# A Helical Minibinder for a Class II Aldolase/Adducin Family Protein

A surface that mixes oily and charged side chains poses a double problem: a partner must cover the hydrocarbon without stranding the charges away from water. The site considered here, on a class II aldolase/adducin family protein from unclassified Anaerolineae, is such a surface, and its partner is a 94-residue minibinder. All structures and binding effects are computed, so experiments might show otherwise.

Target sequence: MTDKVIKEQLVHTIMDLYRAGLITEKGGNISVRSIERKNAVYITPTRINKGTLQAEQLILIDMDGRKIEGRNRPSIECKYHAGIMKARPKINAVIHTHAPYATVFGMIDMEIPPIAVEAVFIKDYPKVLFFIPGSDDLTNAVLEKLAHSQVLGAFLQNHGLITLGKDLQSAAEKTMMVEHTLKILFALKNTGLEPSLISKKDVEFLSKLTNVI

Starting binder: MSDDEERRSKTPAEWLAEIREIAEEILALANQNPGKYPSLAYIVRSSFDSLEEIESGGSGESEDEARSILFSARKFFQMLLEEARESVARDERS

Structure prediction before any mutation:
């Protein structure tokens, strides 16, 4: 696999998420670790229409978020994308979306009950307090939760969702899985009825399957 | 055969090989029905990656612990396959 191919995969991933309503024209950002360049990451530009993004518009940054190559400005959130990959060598993709149900979930103080297998896979995603997008405070808060843990996503209060993956496909699948699970949870909560839950024994077993990228 | 006897009838590697065959069939169904199974492919791939780590000892489990987890996982994957097949069969009838 070459950097040309992974940049094209990044654009394809944006198109999939855009068509799913999870990335907007101005919201969200995606990064992928370079294969050909040591300690470098491709990231989406700031203020560029995600629906028409071309691979040539991606920016190469180092692990401190400093631009190496590209004519556009990198995402204002590039520092936590780079910081996650710097701290976690097995993570090769980071996706941030303004997914609506995940954004709502980040605003409320509730846990995800074991209503589905998917819920067990995402139940331990931490919540990060609101900080101004692009601020060092947000970067530090994200890294506090994600840099030294095994979890593969986080809810950003009043903002959106971060997912991590060994590749772009797995990070995008997590994004879609989280949103789907929360849609079910909120539909269930709207009924006012008590759901059947997966047993504690089965949750314990499933939890052993969630600890690898 | 008791569950204990069945569990011990195969090595962790042999249980993992059976799980791989089931996983491949689930992934084939998911690929043939895009959008129908929004999480299934991810759950199967992620779980299988975890099981490979467990089988190899990379997660810190003893051989007996790994065998027990893999035995249970084989049943779980078989259940996922059966549920996916039933869902496809229902849609084809409607």
């Amino acid at each position: 696999m070459t950097d040309k191919v992974i940049k094209e995969q990044l654009v394809h991933t944006i198109m999939d998420l855009y068509r799913a309503g999870l990335i907007t024209e101005k919201g969200g950002n995606i990064s992928v670790r370079s294969i050909e360049r040591k300690n470098a990451v491709y990231i989406t530009p700031t203020r560029i229409n995600k629906g028409t993004l071309q691979a040539e518009q991606l920016i190469l940054i180092d692990m401190d978020g400093r631009k190496i190559e590209g004519r556009n400005r990198p995402s204002i959130e590039c520092k936590y994308h780079a910081g996650i990959m710097k701290a976690r060598p097995k993570i090769n993709a980071v996706i941030h979306t303004h997914a609506p149900y995940a954004t709502v979930f980040g605003m409320i103080d509730m846990e995800i009950p074991p209503i589905a297998v998917e819920a067990v896979f995402i139940k331990d995603y931490p919540k990060v307090l609101f900080f101004i997008p692009g601020s060092d405070d947000l970067t530090n808060a994200v890294l506090e939760k994600l840099a030294h843990s095994q979890v593969l996503g986080a809810f950003l209060q009043n903002h959106g969702l971060i997912t991590l993956g060994k590749d772009l496909q797995s990070a995008a699948e997590k994004t879609m899985m989280v949103e789907h699970t929360l849609k079910i949870l909120f539909a269930l909560k709207n009924t006012g009825l008590e759901p059947s839950l997966i047993s504690k024994k089965d949750v314990e077993f499933l939890s052993k399957l969630t600890n690898v990228i | 055969m008791s569950d204990d006897e069945e569990r011990r009838s195969k090595t962790p590697a042999e249980w993992l090989a059976e799980i791989r065959e089931i996983a491949e069939e689930i992934l084939a169904l998911a690929n043939q029905n895009p959008g129908k199974y929004p999480s299934l492919a991810y759950i199967v791939r992620s779980s299988f990656d975890s099981l490979e780590e467990i089988e190899s000892g990379g997660s810190g489990e003893s051989e007996d612990e790994a065998r027990s987890i893999l035995f249970s996982a084989r049943k779980f994957f078989q259940m996922l396959l059966e549920e996916a097949r039933e869902s496809v069969a229902r849609d084809e009838r409607s």

In the starting model, binder helices 3 and 4 cover the target's nonpolar Val117, Phe121, Met177, Phe205, Leu206 and Leu209, and meet its charged Glu118, Lys166 and Glu173. Each candidate is made from, and compared with, the incumbent, the best design so far.

## The contact faces of helices 3 and 4

Owing to I43W, S47I, E53Y and S72L, the first candidate's complex is predicted to weaken greatly. In the incumbent, binder Ile43 sits against target Val117, Glu118 and Phe121, while binder Ser47 and Ser72 touch target Leu209 and Phe205 respectively; position 53 has no lasting contact. The candidate cannot be placed reliably. Crowding by tryptophan is plausible, but the changes cannot be separated.

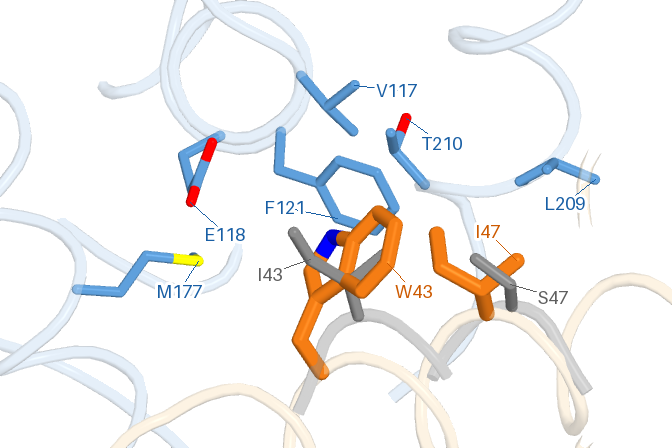
I43W and S47I overlaid on the incumbent's pose near target Val117, Phe121 and Leu209, with old side chains gray, new ones orange and target residues blue. Here and below, any dashes link polar atoms that lie close in one sampled model; only those that persist from model to model count as bonds in the text.

Assuming the binder acquires P38S, S39F, S47Y and I69W, the complex is expected to be far less stable. Binder Ser39 normally hydrogen-bonds to target Glu118, while binder Pro38 and Ile69 rest on target His180 and Lys208. No dependable arrangement emerges, perhaps because the added aromatic rings hold the helices off the surface.

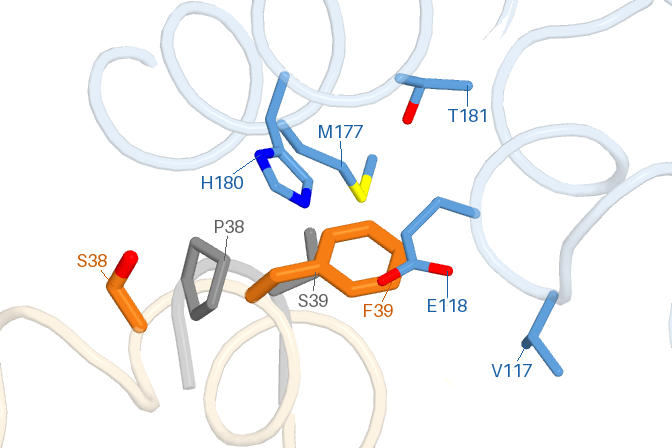
S39F and P38S overlaid on the incumbent's pose, with target Glu118, Met177 and His180.

For predicted binding, the combination of S39T, S47G and F76N is highly detrimental. The binder's Phe76, on helix 4, lies among target Val117, Phe205, Leu206 and Leu209. A small polar amide would cover that patch poorly, and glycine may loosen helix 3, though the candidate's own contacts are uncertain.

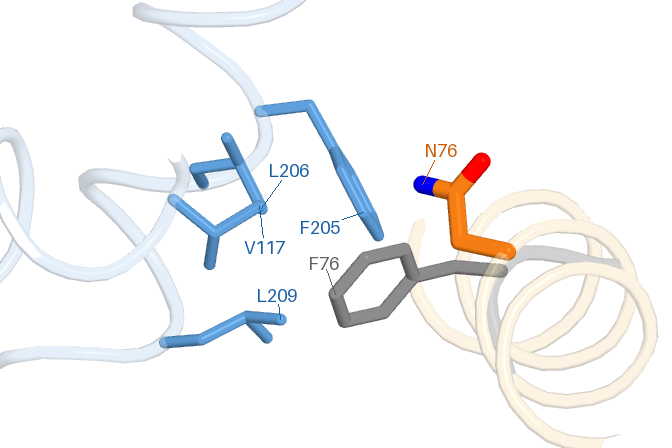
F76N overlaid on the incumbent's pose, with target Val117, Phe205, Leu206 and Leu209.

With P38L, I43W, S46G and A73V, the modelled complex weakens sharply. Binder Ser46 only grazes target Phe121, Leu209 and Val212, as binder Ala73 does target Phe205. Tryptophan at 43 again appears in a candidate with no settled position, which raises suspicion without isolating it.

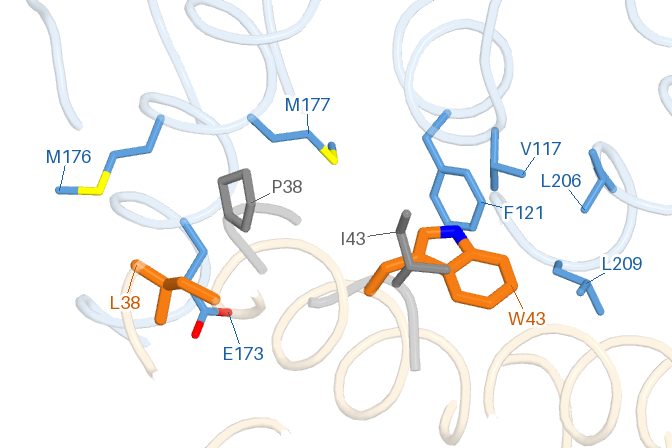
I43W and P38L overlaid on the incumbent's pose, with target Val117, Phe121, Met176 and Met177.

If the binder acquires S47M alone, the complex is predicted to be less stable. The binder's serine lies against target Leu209, seemingly a good partner for methionine, yet the candidate has no clear binding geometry. The likely reading is that the gap admits only a short side chain.

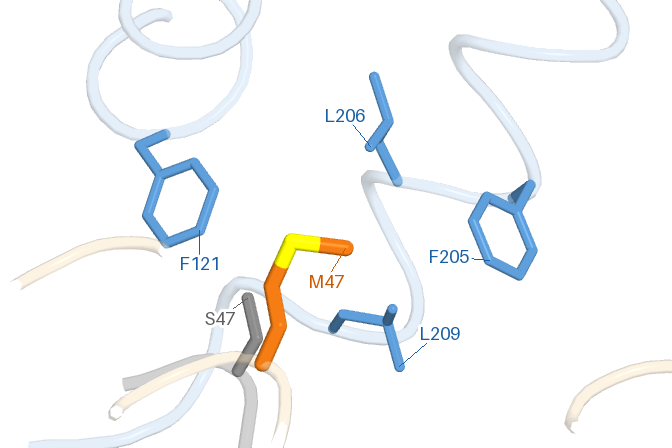
S47M with target Phe121, Phe205, Leu206 and Leu209.

For binding to the target, S50R, L51H and F76D are computed to be very harmful. Binder Ser50 hydrogen-bonds to the backbone of target Leu209, a residue that binder Leu51 and Phe76 also cover. The new contacts are unresolved, but bringing charged groups onto this hydrocarbon would probably cost them their water with little return.

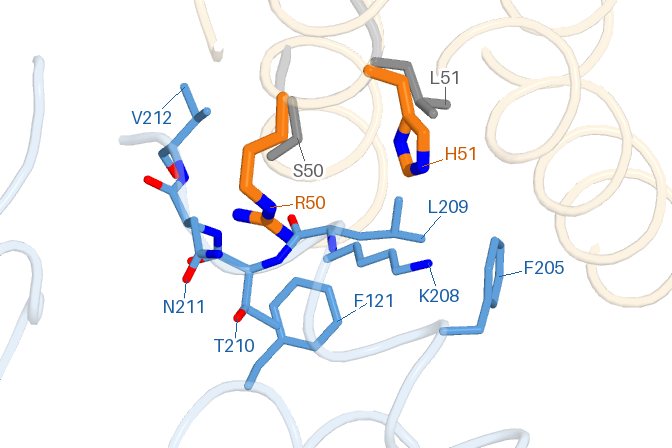
S50R and L51H overlaid on the incumbent's pose, with target Lys208, Leu209 and Val212.

Owing to S39A, I43L, S50A and A84L, the predicted complex becomes much weaker. The alanines remove the hydroxyls that bond to target Glu118 and the Leu209 backbone, while leucine shifts the branch point at binder position 43; position 84 has no regular partner. With no trustworthy placement, lost hydrogen bonds and altered shape both remain possible causes.

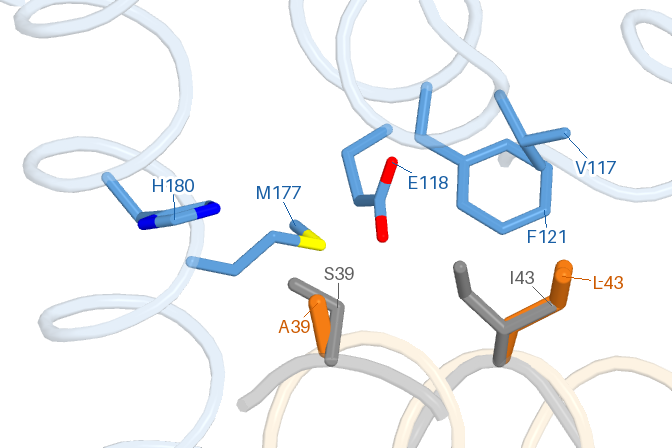
I43L and S39A with target Val117, Glu118, Phe121 and Met177.

## The start of helix 3 and its flanks

Assuming the binder acquires P38A, the complex is predicted to be far more stable. Where the binder's proline touches target His180, alanine lies against target Glu173 and Met176. Binder Tyr42 gains contact with target Ser170, and binder Ile43 with target Met177, although the hydrogen bond from binder Ser39 to target Glu118 disappears. Removing the rigid ring seems to let the helix settle more snugly. This candidate replaces the starting design as incumbent.

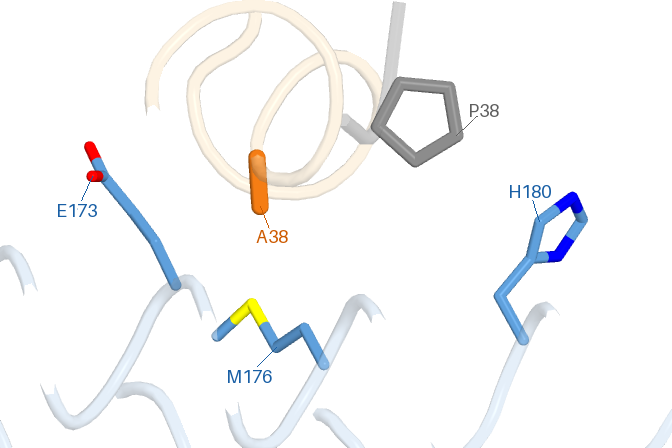
P38A with target Glu173, Met176 and His180.

For modelled binding, G35I, A41K and D49E together are beneficial. In a binder loop, Gly35 merely brushes target Met176, whereas isoleucine rests on both it and target Asp16. Binder Lys41 turns a marginal contact with target Glu173 into a salt bridge. Binder Glu49 keeps the aspartate's bridge to target Lys166 and contact with Val212, and binder Arg45 now reaches target Gln169. Both packing and charge pairing may contribute, and all three changes are carried forward.

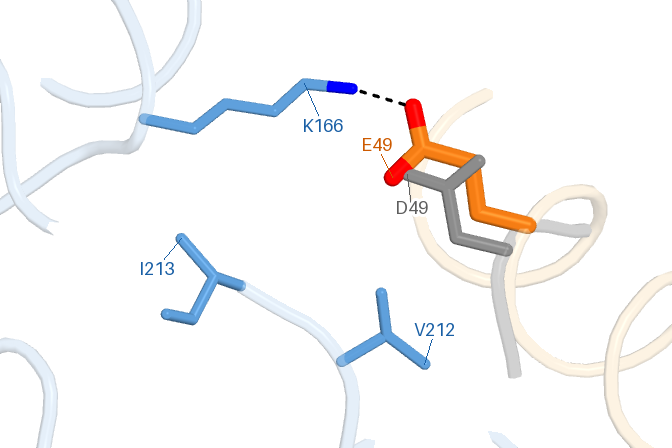
D49E with target Lys166, Val212 and Ile213.

## The middle of helix 3 and neighbouring helix 4

Owing to K41R, S46I, S47Q and S72F, the computed complex weakens severely. Arginine could in principle keep the bridge to target Glu173, but the other changes replace small serines facing target Phe121, Leu209 and Phe205. No reliable fit is found. Excess bulk is a reasonable inference, consistent with S47M.

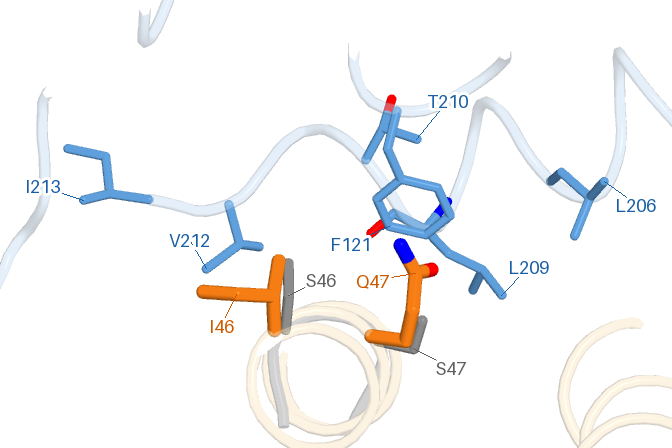
S47Q and S46I overlaid on the incumbent's pose, with target Phe121, Leu209 and Thr210.

Should the binder acquire K41A, E49Q and F76Y, the complex is expected to be less stable. Binder Ala41 scarcely reaches target Glu173, and binder Gln49 offers target Lys166 a hydrogen bond in place of a salt bridge. Binder Tyr76 retains target Phe205, Leu206 and Leu209 but loses Val117. The binder's Ile43 also leaves that valine, and its Arg45 leaves target Gln169. Weaker charge pairing and poorer packing may share the blame.

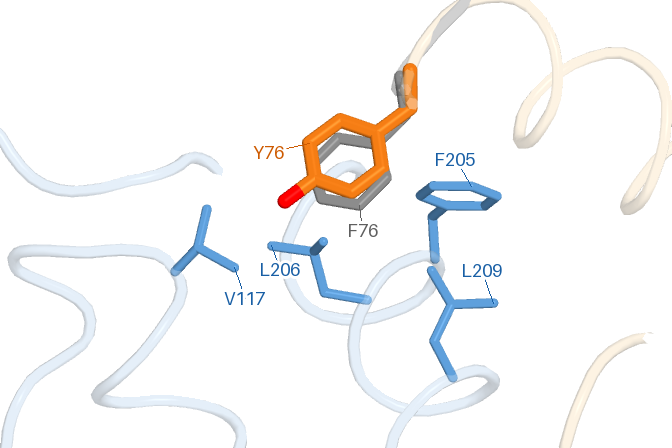
F76Y with target Val117, Phe205, Leu206 and Leu209.

For predicted binding, the set Q32R, S46T, S72R and A84L is favorable. Threonine's extra methyl group appears to take up slack at binder position 46, which now sits against target Phe121 and Thr210. Binder Arg72 keeps contact with target Phe205 and forms a salt bridge with target Asp202, as suits a hydrocarbon stem with a charged tip. Binder positions 32 and 84 have no consistent contact before or after. No change is isolated, and all four pass into the new incumbent.

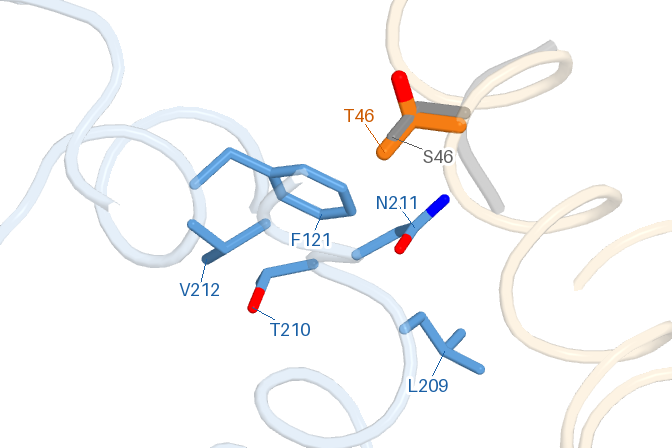
S46T with target Phe121, Leu209 and Thr210.

## The core and periphery of the interface

Owing to Y42Q, the complex is predicted to weaken greatly. The binder's Tyr42, on helix 3, spreads across target Ser170, Lys174 and Met177, whereas the glutamine variant finds no definite seat. A flexible amide probably cannot replace a broad ring against methionine and the stem of lysine.

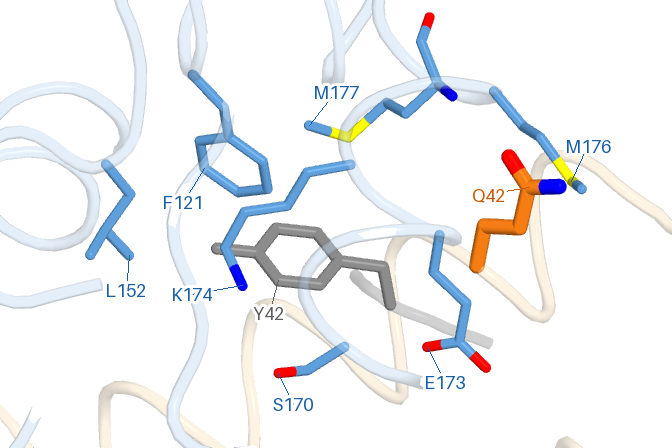
Y42Q with target Ser170, Lys174 and Met177.

Assuming the binder acquires L84V, the modelled complex is about as stable as before. Neither side chain at this helix 4 position engages the target steadily, which fits the indifference. The incumbent keeps Leu84.

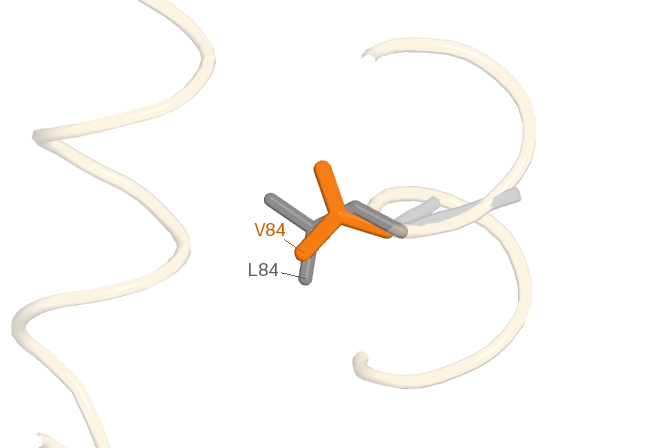
L84V, with no target residue near enough to be drawn.

For binding, I35K, I43V, T46V and A73S are predicted to be strongly detrimental. Binder Ile35 loses its nonpolar character beside target Met176, and binder Ile43 is shortened amid target Val117, Glu118, Phe121 and Met177. A hydroxyl vanishes near target Thr210, and another appears where binder Ala73 meets target Phe205. Any of these could disturb the packing, and the uncertain placement does not say which.

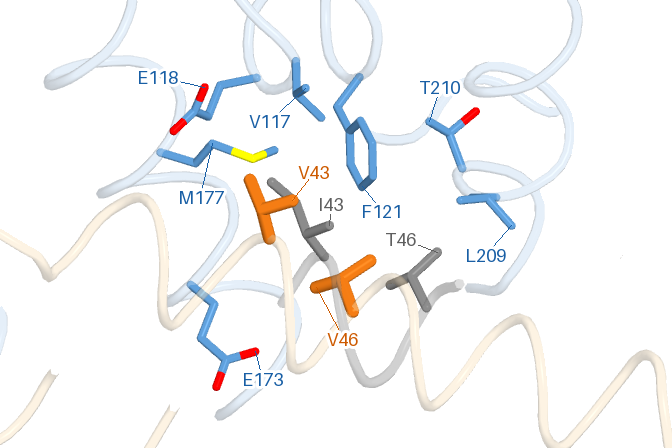
I43V and T46V with target Val117, Phe121, Met177 and Thr210.

As a result of Y42E, the computed complex is much weaker. The ring's contacts with target Ser170, Lys174 and Met177 give way to no well-defined interface. Glutamate might have paired with that lysine, but it fares as poorly as glutamine, suggesting that the lost ring matters more than the charge.

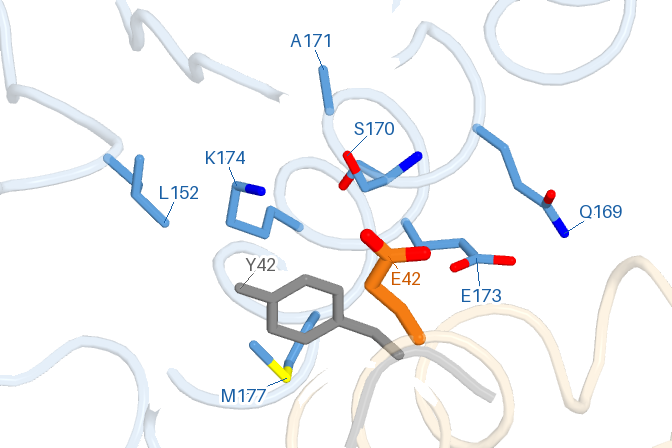
Y42E overlaid on the incumbent's pose, with target Ser170, Glu173, Lys174 and Met177.

If the binder acquires S39Y, S50D and I69Q, the complex is expected to be far less stable. Tyrosine adds bulk beside target Glu118 and Met177, and glutamine replaces a nonpolar contact with target Lys208. Ionized aspartate cannot donate a hydrogen bond to the backbone of target Leu209 as serine can. These explanations are tentative, since the candidate's orientation is unresolved.

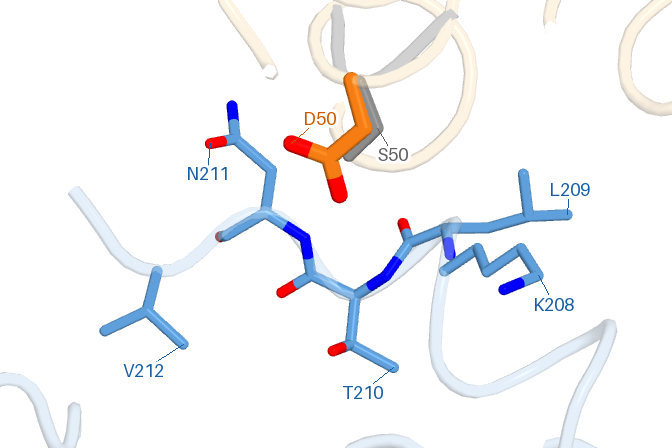
S50D overlaid on the incumbent's pose, with target Lys208, Leu209 and Thr210.

## The interface as a whole

The best design overall is the twelfth candidate, which carries Q32R, G35I, P38A, A41K, S46T, D49E, S72R and A84L. It is predicted to bind far better than the start, and its interface is modelled with confidence.

Final sequence: MSDDEERRSKTPAEWLAEIREIAEEILALANRNPIKYASLKYIVRTSFESLEEIESGGSGESEDEARSILFRARKFFQMLLEELRESVARDERS

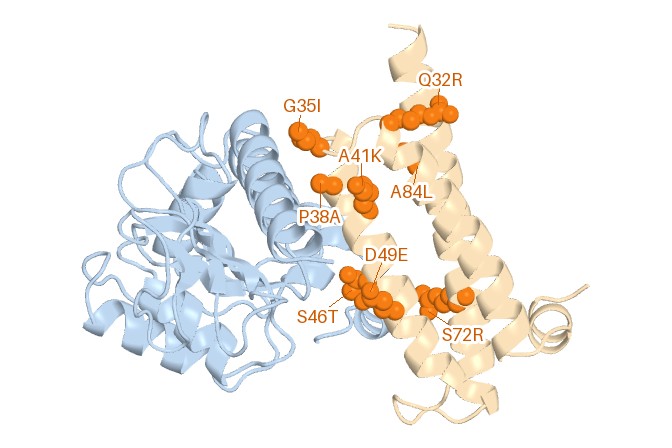
The whole final complex, with the target pale blue, the binder pale orange and side chains that differ from the start as orange spheres.

The predictions favor a closely fitted nonpolar core: binder Tyr42 over target Lys174 and Met177, binder Ile43 against target Val117 and Phe121, and binder Phe76 among target Val117, Phe205, Leu206 and Leu209. Single changes support tyrosine at binder position 42, alanine over proline at 38, and serine over methionine at 47.

The remaining preferences rest on grouped changes. They point to isoleucine at binder position 35, threonine at 46 and serines at 39 and 50, the latter bonded to the target backbone. They also favor complementary charges, with binder Lys41 joining the unvaried Arg45 at target Glu173, binder Glu49 facing target Lys166, and binder Arg72 facing target Asp202.

The models argue against large side chains at binder positions 39 and 47, reshaping at 43, polar replacements for the rings at 42 and 76, and charge at 50. Added hydrocarbon appears to help only where the target leaves room for it.